Q: A tyrosine sits on a helix at this site, near leucine, valine and proline side chains. What protein does it belong to, and how does a 67-residue minibinder fare against it?

Target: MPQIVVYVLGAESSGKTDLVRQLEYLSKGKLLSVPTKCAPTMGQEVSALTVSASGGKRATMELRELGGSVVNTWESFIVSRKIKKTAAVKTKFFLLYVVDAAAPHQLPLASTVFRYLTEGSEATCAGWRALVVLQKCASADAMTQEEVKDYFADGKRREALCAVEADSWNGVGIGDVLQWLAEAAFHP

Starting binder: QDFSLFLKLLAGMARLNEPAFELLEWIARMTGNRRARRLYDRAKAAWDAGDEARARKLFNEAVKELQ

A: It belongs to an ADP-ribosylation factor-like protein from Trypanosomatidae. All structures and binding effects here are computed predictions, not measurements. The starting binder cannot be placed on the target with confidence.

Q: The first candidate carries N17S, in a binder loop. What happens?

A: Without a reliable starting pose, Asn17 has no contacts to assign. The replacement is expected to help, and this candidate becomes the best design so far. Ser17 only grazes the target's Tyr116, so direct contact hardly explains the gain. A smaller side chain may let the loop settle against the target.

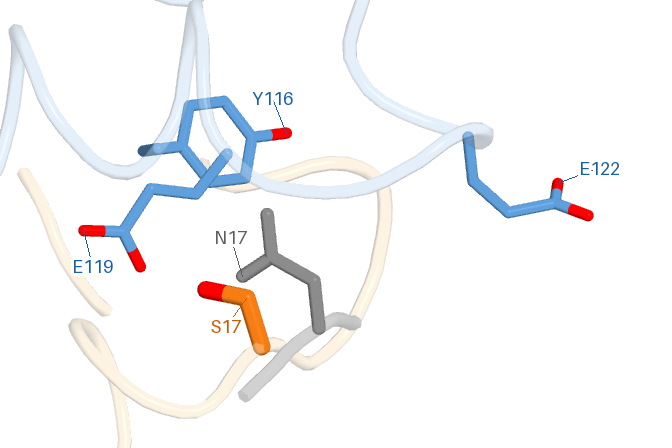
N17S is shown with the old side chain in gray, the new one in orange, and target residues Tyr116, Glu119 and Glu122 in blue. Each close-up shows one of several predicted models, with close polar atoms joined by dashes; the text goes by what most predictions agree on, which may be fewer bonds.

Q: What about R15K, in the same loop?

A: The binder's Arg15 hydrogen-bonds to the backbone of target Tyr116 and Glu122, and rests against Tyr116 and Ala123. The candidate is expected to be a much weaker binder, so arginine stays. The lysine version has no dependable pose, which leaves the cause unclear, though positive charge alone seems insufficient here.

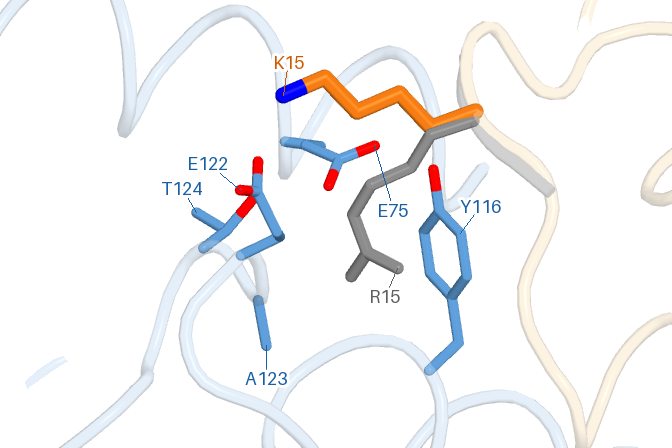
R15K is laid onto the earlier design's pose, with target Glu75, Tyr116, Glu122 and Ala123.

Q: How does L9F fare, in the binder's first helix?

A: Leu9 lies against target Val71, Leu109, Thr112 and Val113. Phenylalanine is expected to help greatly and is carried forward. Phe9 keeps Leu109 and Val113 and reaches Tyr116, so the larger ring probably fills this nonpolar patch better. Elsewhere, binder Leu5 now meets target Val71, binder Lys8 meets target Asn72, and the backbone of binder Ala14 hydrogen-bonds to target Glu75.

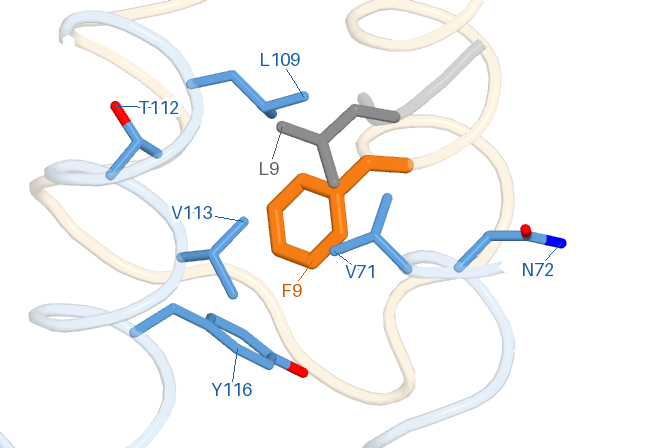
L9F is shown among target Val71, Leu109, Thr112, Val113 and Tyr116.

Q: And F6S together with A14K?

A: Phe6, in the binder's first helix, touches target Pro108 and Leu109, while the backbone of loop residue Ala14 hydrogen-bonds to target Glu75 and Tyr116. This candidate is expected to be a stronger binder, and both replacements join the best design so far. Ser6 touches only Leu109. Lys14 keeps the backbone bond to Tyr116 and lies against Glu75. A positive charge near that glutamate might be useful, as might less bulk at position 6, but this candidate cannot separate the two.

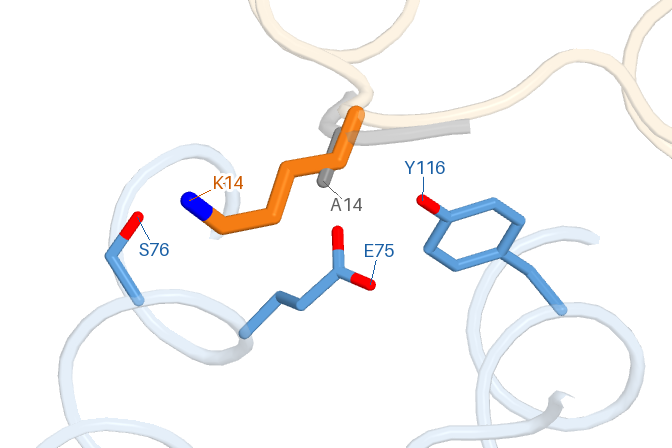
A14K is shown beside target Glu75, Ser76 and Tyr116.

Q: What comes of pairing R15N with W26F?

A: Binder Arg15 now rests on target Tyr116, with hydrogen bonds involving the backbone of each. Trp26, in the binder's second helix, touches target Pro108. Binding is expected to stay about the same, and neither replacement is kept. Asn15 retains a backbone hydrogen bond to Tyr116, and Phe26 still meets Pro108. Those surviving contacts may be enough, although opposite effects could also be cancelling.

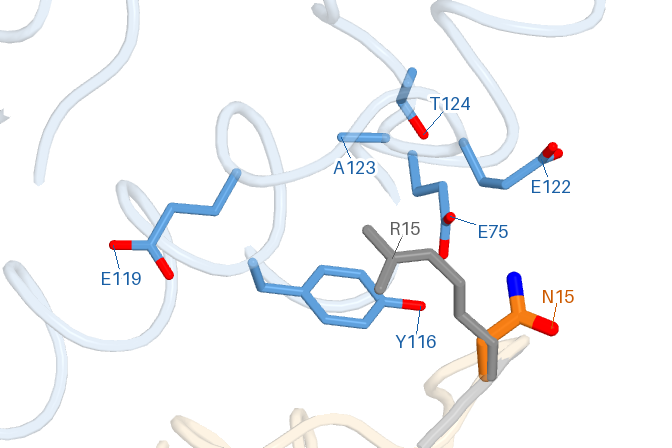
R15N is shown with target Glu75, Tyr116, Glu119 and Glu122.

Q: What does K14A do, returning that loop position to alanine?

A: Binder Lys14 leans on target Glu75 and bonds to Tyr116 through its backbone. The replacement is expected to make little difference, so lysine remains. Ala14 keeps the backbone bond, and binder Ser17 settles against Tyr116. The lysine side chain looks dispensable, which suggests that F6S supplies much of the earlier pair's gain.

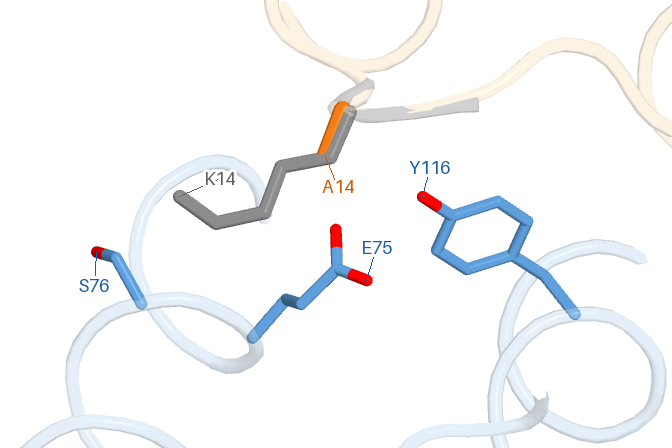
K14A is shown beside target Glu75, Ser76 and Tyr116.

Q: What is the prediction for F9R?

A: The binder's Phe9 sits against target Leu109, Val113 and Tyr116. Arginine is expected to hurt and is not adopted. Arg9 still touches Leu109 but leaves the other two for target Ser69, hydrogen-bonding to its backbone. Binder Gly12 gains a backbone bond to target Asn72, while binder Leu5, Lys8 and Lys14 lose their respective contacts with Val71, Asn72 and Glu75. The new polar bonds apparently do not repay the lost packing.

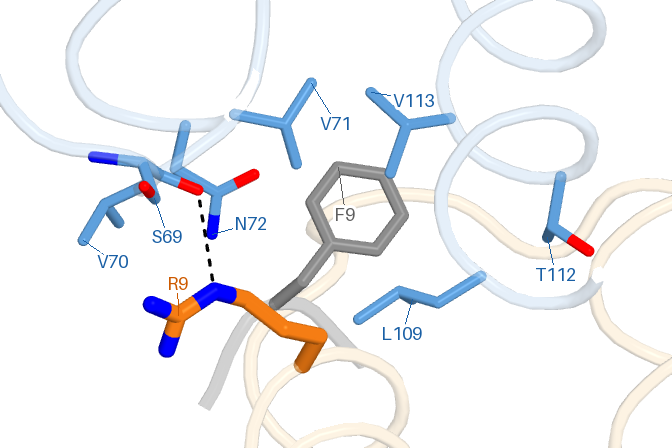
F9R is shown with target Ser69, Val71, Asn72, Leu109 and Val113.

Q: How about K8T combined with R15Y?

A: Lys8, in the binder's first helix, touches target Asn72, and binder Arg15 holds target Tyr116 through packing and hydrogen bonds. The result is expected to be a much weaker binder, and both replacements are dropped. Thr8 makes no lasting contact, and binder Leu5 comes away from target Val71 and Leu109. Tyr15 still touches Tyr116 and bonds to its backbone, but its own backbone bond is gone. Either a loosened helix or an altered loop could be responsible.

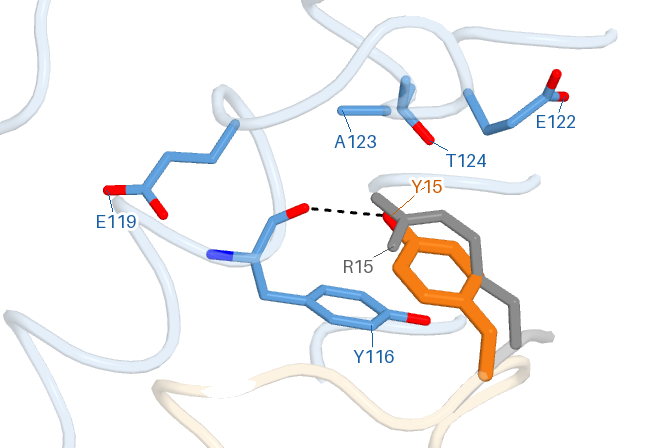
R15Y is shown near target Tyr116, Glu119, Glu122 and Ala123.

Q: What if F9L puts leucine back in the first helix?

A: Binder Phe9 spans target Leu109, Val113 and Tyr116. Going back is expected to hurt greatly, so phenylalanine stays. Leu9 touches target Val71, Leu109 and Val113 but falls short of Tyr116, and binder Leu5 and Lys8 lose their contacts. Binder Gly12 and Lys14 pick up target Asn72, and binder Arg15 forms a salt bridge with target Glu75, yet these seem a poor exchange for the ring and the packing around it.

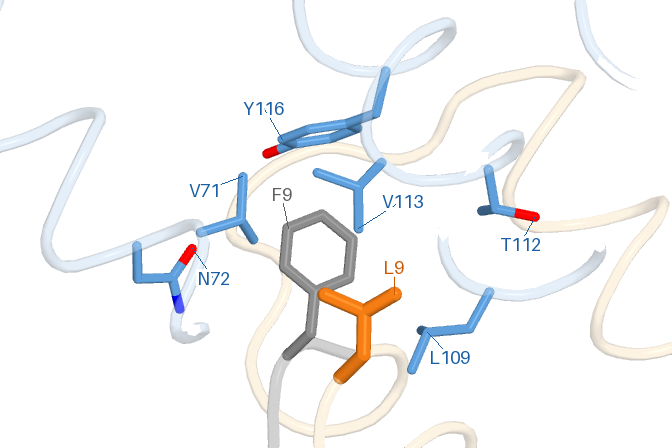
F9L is shown among target Val71, Asn72, Leu109, Val113 and Tyr116.

Q: And R15V on its own?

A: Arg15 in the binder loop both lies on and hydrogen-bonds to target Tyr116. With valine, the candidate is expected to be a far weaker binder and is set aside. Val15 only brushes Tyr116, with no hydrogen bonds, and binder Lys14 leaves target Glu75. Valine branches close to the backbone and may disfavor a loop shape that arginine and asparagine both allow.

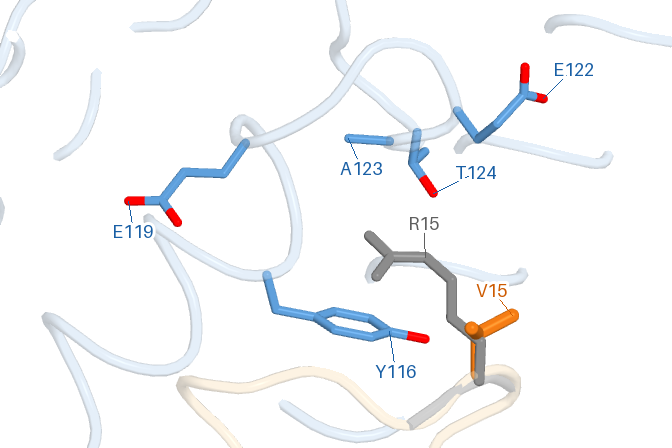
R15V is shown near target Tyr116, Glu119, Glu122 and Ala123.

Q: What does L23E do in the binder's second helix?

A: Leu23 nestles against target Pro108, Leu109 and Thr112. Glutamate is expected to hurt a great deal, so leucine is retained. Glu23 touches and hydrogen-bonds to Thr112 but gives up the proline and leucine. That bond probably cannot offset the lost nonpolar contact and the cost of drawing a charge out of water.

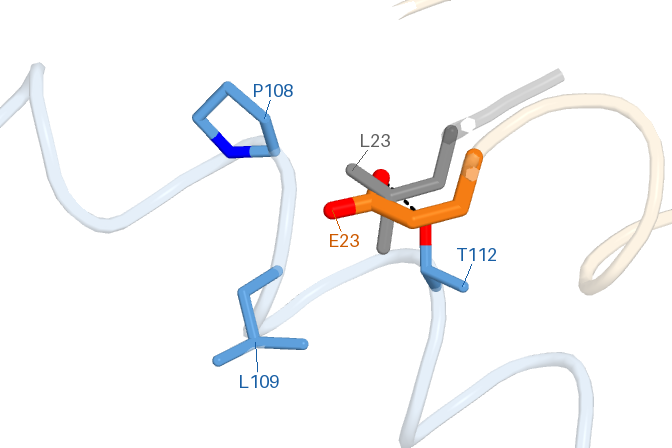
L23E is shown against target Pro108, Leu109 and Thr112.

Q: And P19L, earlier in that helix?

A: Binder Pro19 contacts target Thr112 and Arg115. This candidate is expected to be a much weaker binder, and proline stays. Leu19 touches Arg115 and Tyr116 instead. Binder Lys14 loses its hold on target Glu75 and Tyr116, and the salt bridge from binder Glu22 to target Arg115 disappears. The compact, rigid proline may set the start of the helix so that the loop and Glu22 can both reach their partners.

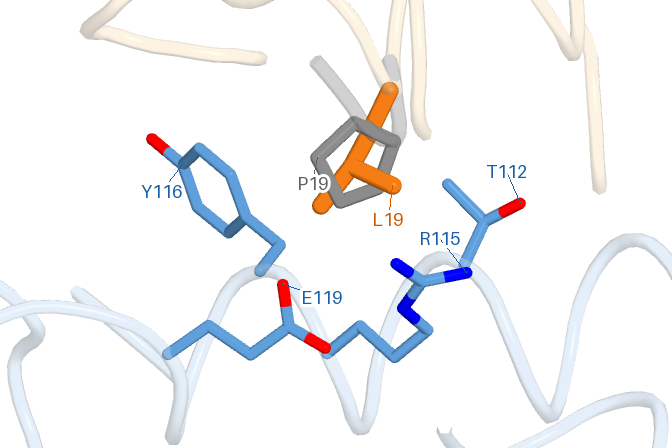
P19L is shown with target Thr112, Arg115, Tyr116 and Glu119.

Q: What about the charge reversal K57E?

A: Lys57, in the binder's fourth helix, has no consistent contact with the target. Binding is expected to be essentially unchanged, and the replacement is not kept. Glu57 finds no partner on the target either, so the position is probably too remote to matter.

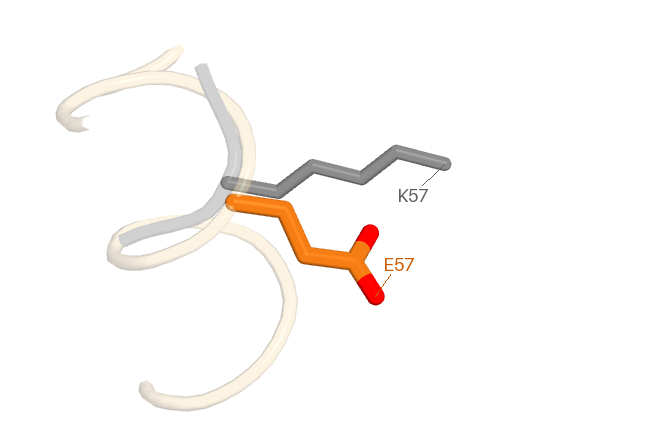
K57E is shown with no target residue close enough to draw.

Q: How does K14S compare with the best design so far?

A: Binder Lys14 touches target Glu75, and its backbone bonds to Tyr116. Serine is expected to neither help nor hurt appreciably, so lysine remains. Ser14 hydrogen-bonds to both target residues through its backbone and its side chain. The extra bonds may merely replace bonds to water. What lysine, alanine and serine share here is the backbone bond to Tyr116.

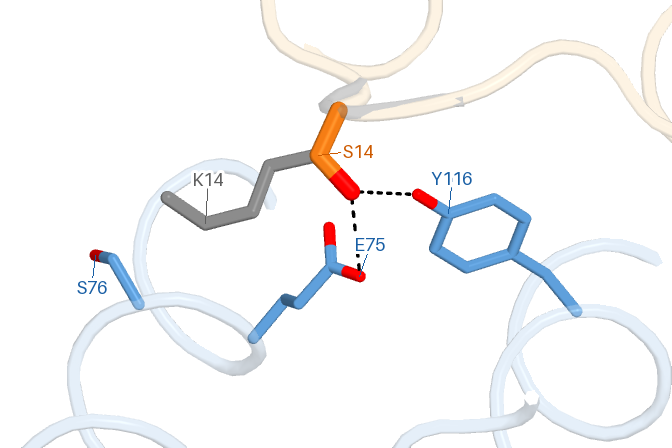
K14S is shown beside target Glu75, Ser76 and Tyr116.

Q: What happens with F9Y?

A: The ring of binder Phe9 contacts target Leu109, Val113 and Tyr116. Adding a hydroxyl is expected to hurt severely, and phenylalanine is kept. Tyr9 holds Leu109 and Val113 but trades Tyr116 for target Val71 and Asn72. Binder Lys8 loses Asn72, and binder Lys14 loses both Glu75 and its backbone bond to Tyr116. The hydroxyl probably fits poorly, shifting the ring and disturbing the loop.

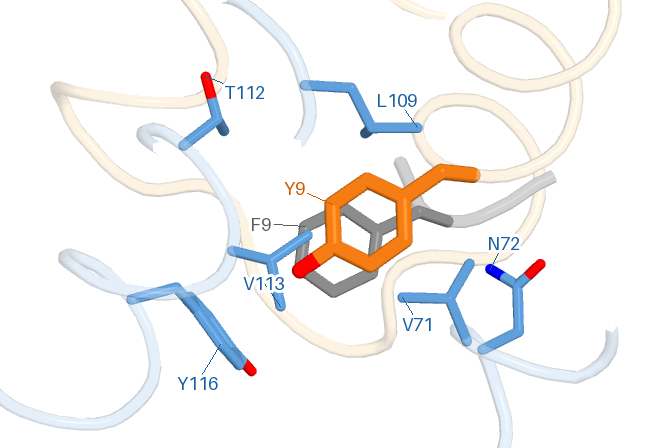
F9Y is shown among target Val71, Asn72, Leu109, Val113 and Tyr116.

Q: And S17L, back in the binder loop?

A: Ser17 makes only glancing contact with target Tyr116. The leucine candidate is expected to be a far weaker binder, so serine stays. It cannot be positioned reliably, leaving no contacts to interpret. Since asparagine also does worse than serine, the loop may need a small residue here.

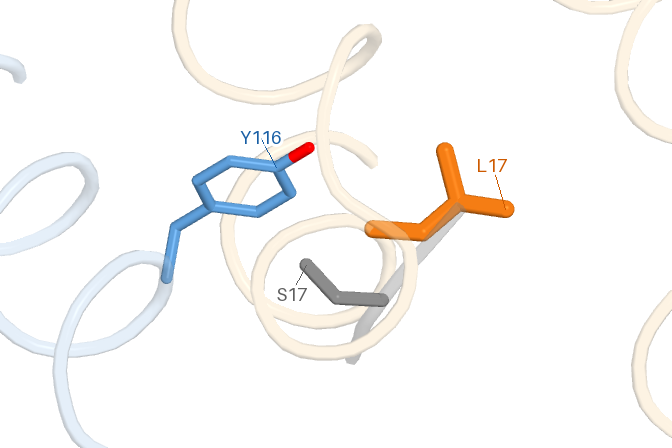
S17L is laid onto the earlier design's pose, with target Tyr116.

Q: What does M13I do?

A: Met13, in the binder loop, rests against target Tyr116. The candidate is expected to bind about equally well, and methionine is retained. Ile13 also meets Tyr116, suggesting that either nonpolar side chain serves. Binder Arg15 gains a salt bridge with target Glu75, perhaps balancing the contacts that binder Leu5 and Pro19 lose with target Val71 and Thr112.

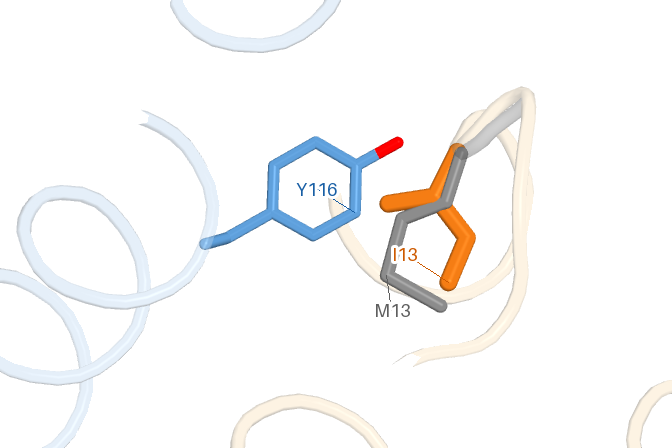
M13I is shown next to target Tyr116.

Q: Which design comes out best overall?

A: The one carrying F6S, L9F, A14K and N17S. It has a confidently modelled interface and is expected to be a much stronger binder than the start.

Its sequence: QDFSLSLKFLAGMKRLSEPAFELLEWIARMTGNRRARRLYDRAKAAWDAGDEARARKLFNEAVKELQ

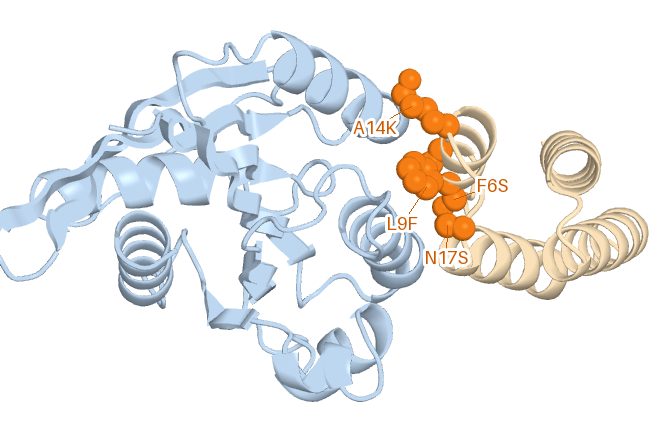
The whole final complex is shown with the target in pale blue, the binder in pale orange, and side chains that differ from the start as orange spheres.

Q: So what does this target want from a binder?

A: The predictions favor nonpolar cover over target Pro108, Leu109 and Val113, with a loop fitted around Tyr116. On the binder, that means phenylalanine at 9, leucine at 23, proline at 19 and a small serine at 17. Serine also appears preferable to phenylalanine at 6. Binder Leu5, Lys8 and Trp26 add packing, and Glu22 pairs with target Arg115, though their individual contributions are not isolated.

In the binder loop, the predictions favor preserving the backbone bonds from positions 14 and 15 to Tyr116. Position 13 accepts methionine or isoleucine, and 14 accepts lysine, alanine or serine. Arginine suits 15, with asparagine tolerated alongside W26F.

They disfavor leucine, tyrosine or arginine at 9, lysine or valine at 15, the K8T and R15Y pair, leucine at 17 or 19, and glutamate at 23. Added hydrogen bonds or salt bridges are not expected to help when they come at the cost of the central packing.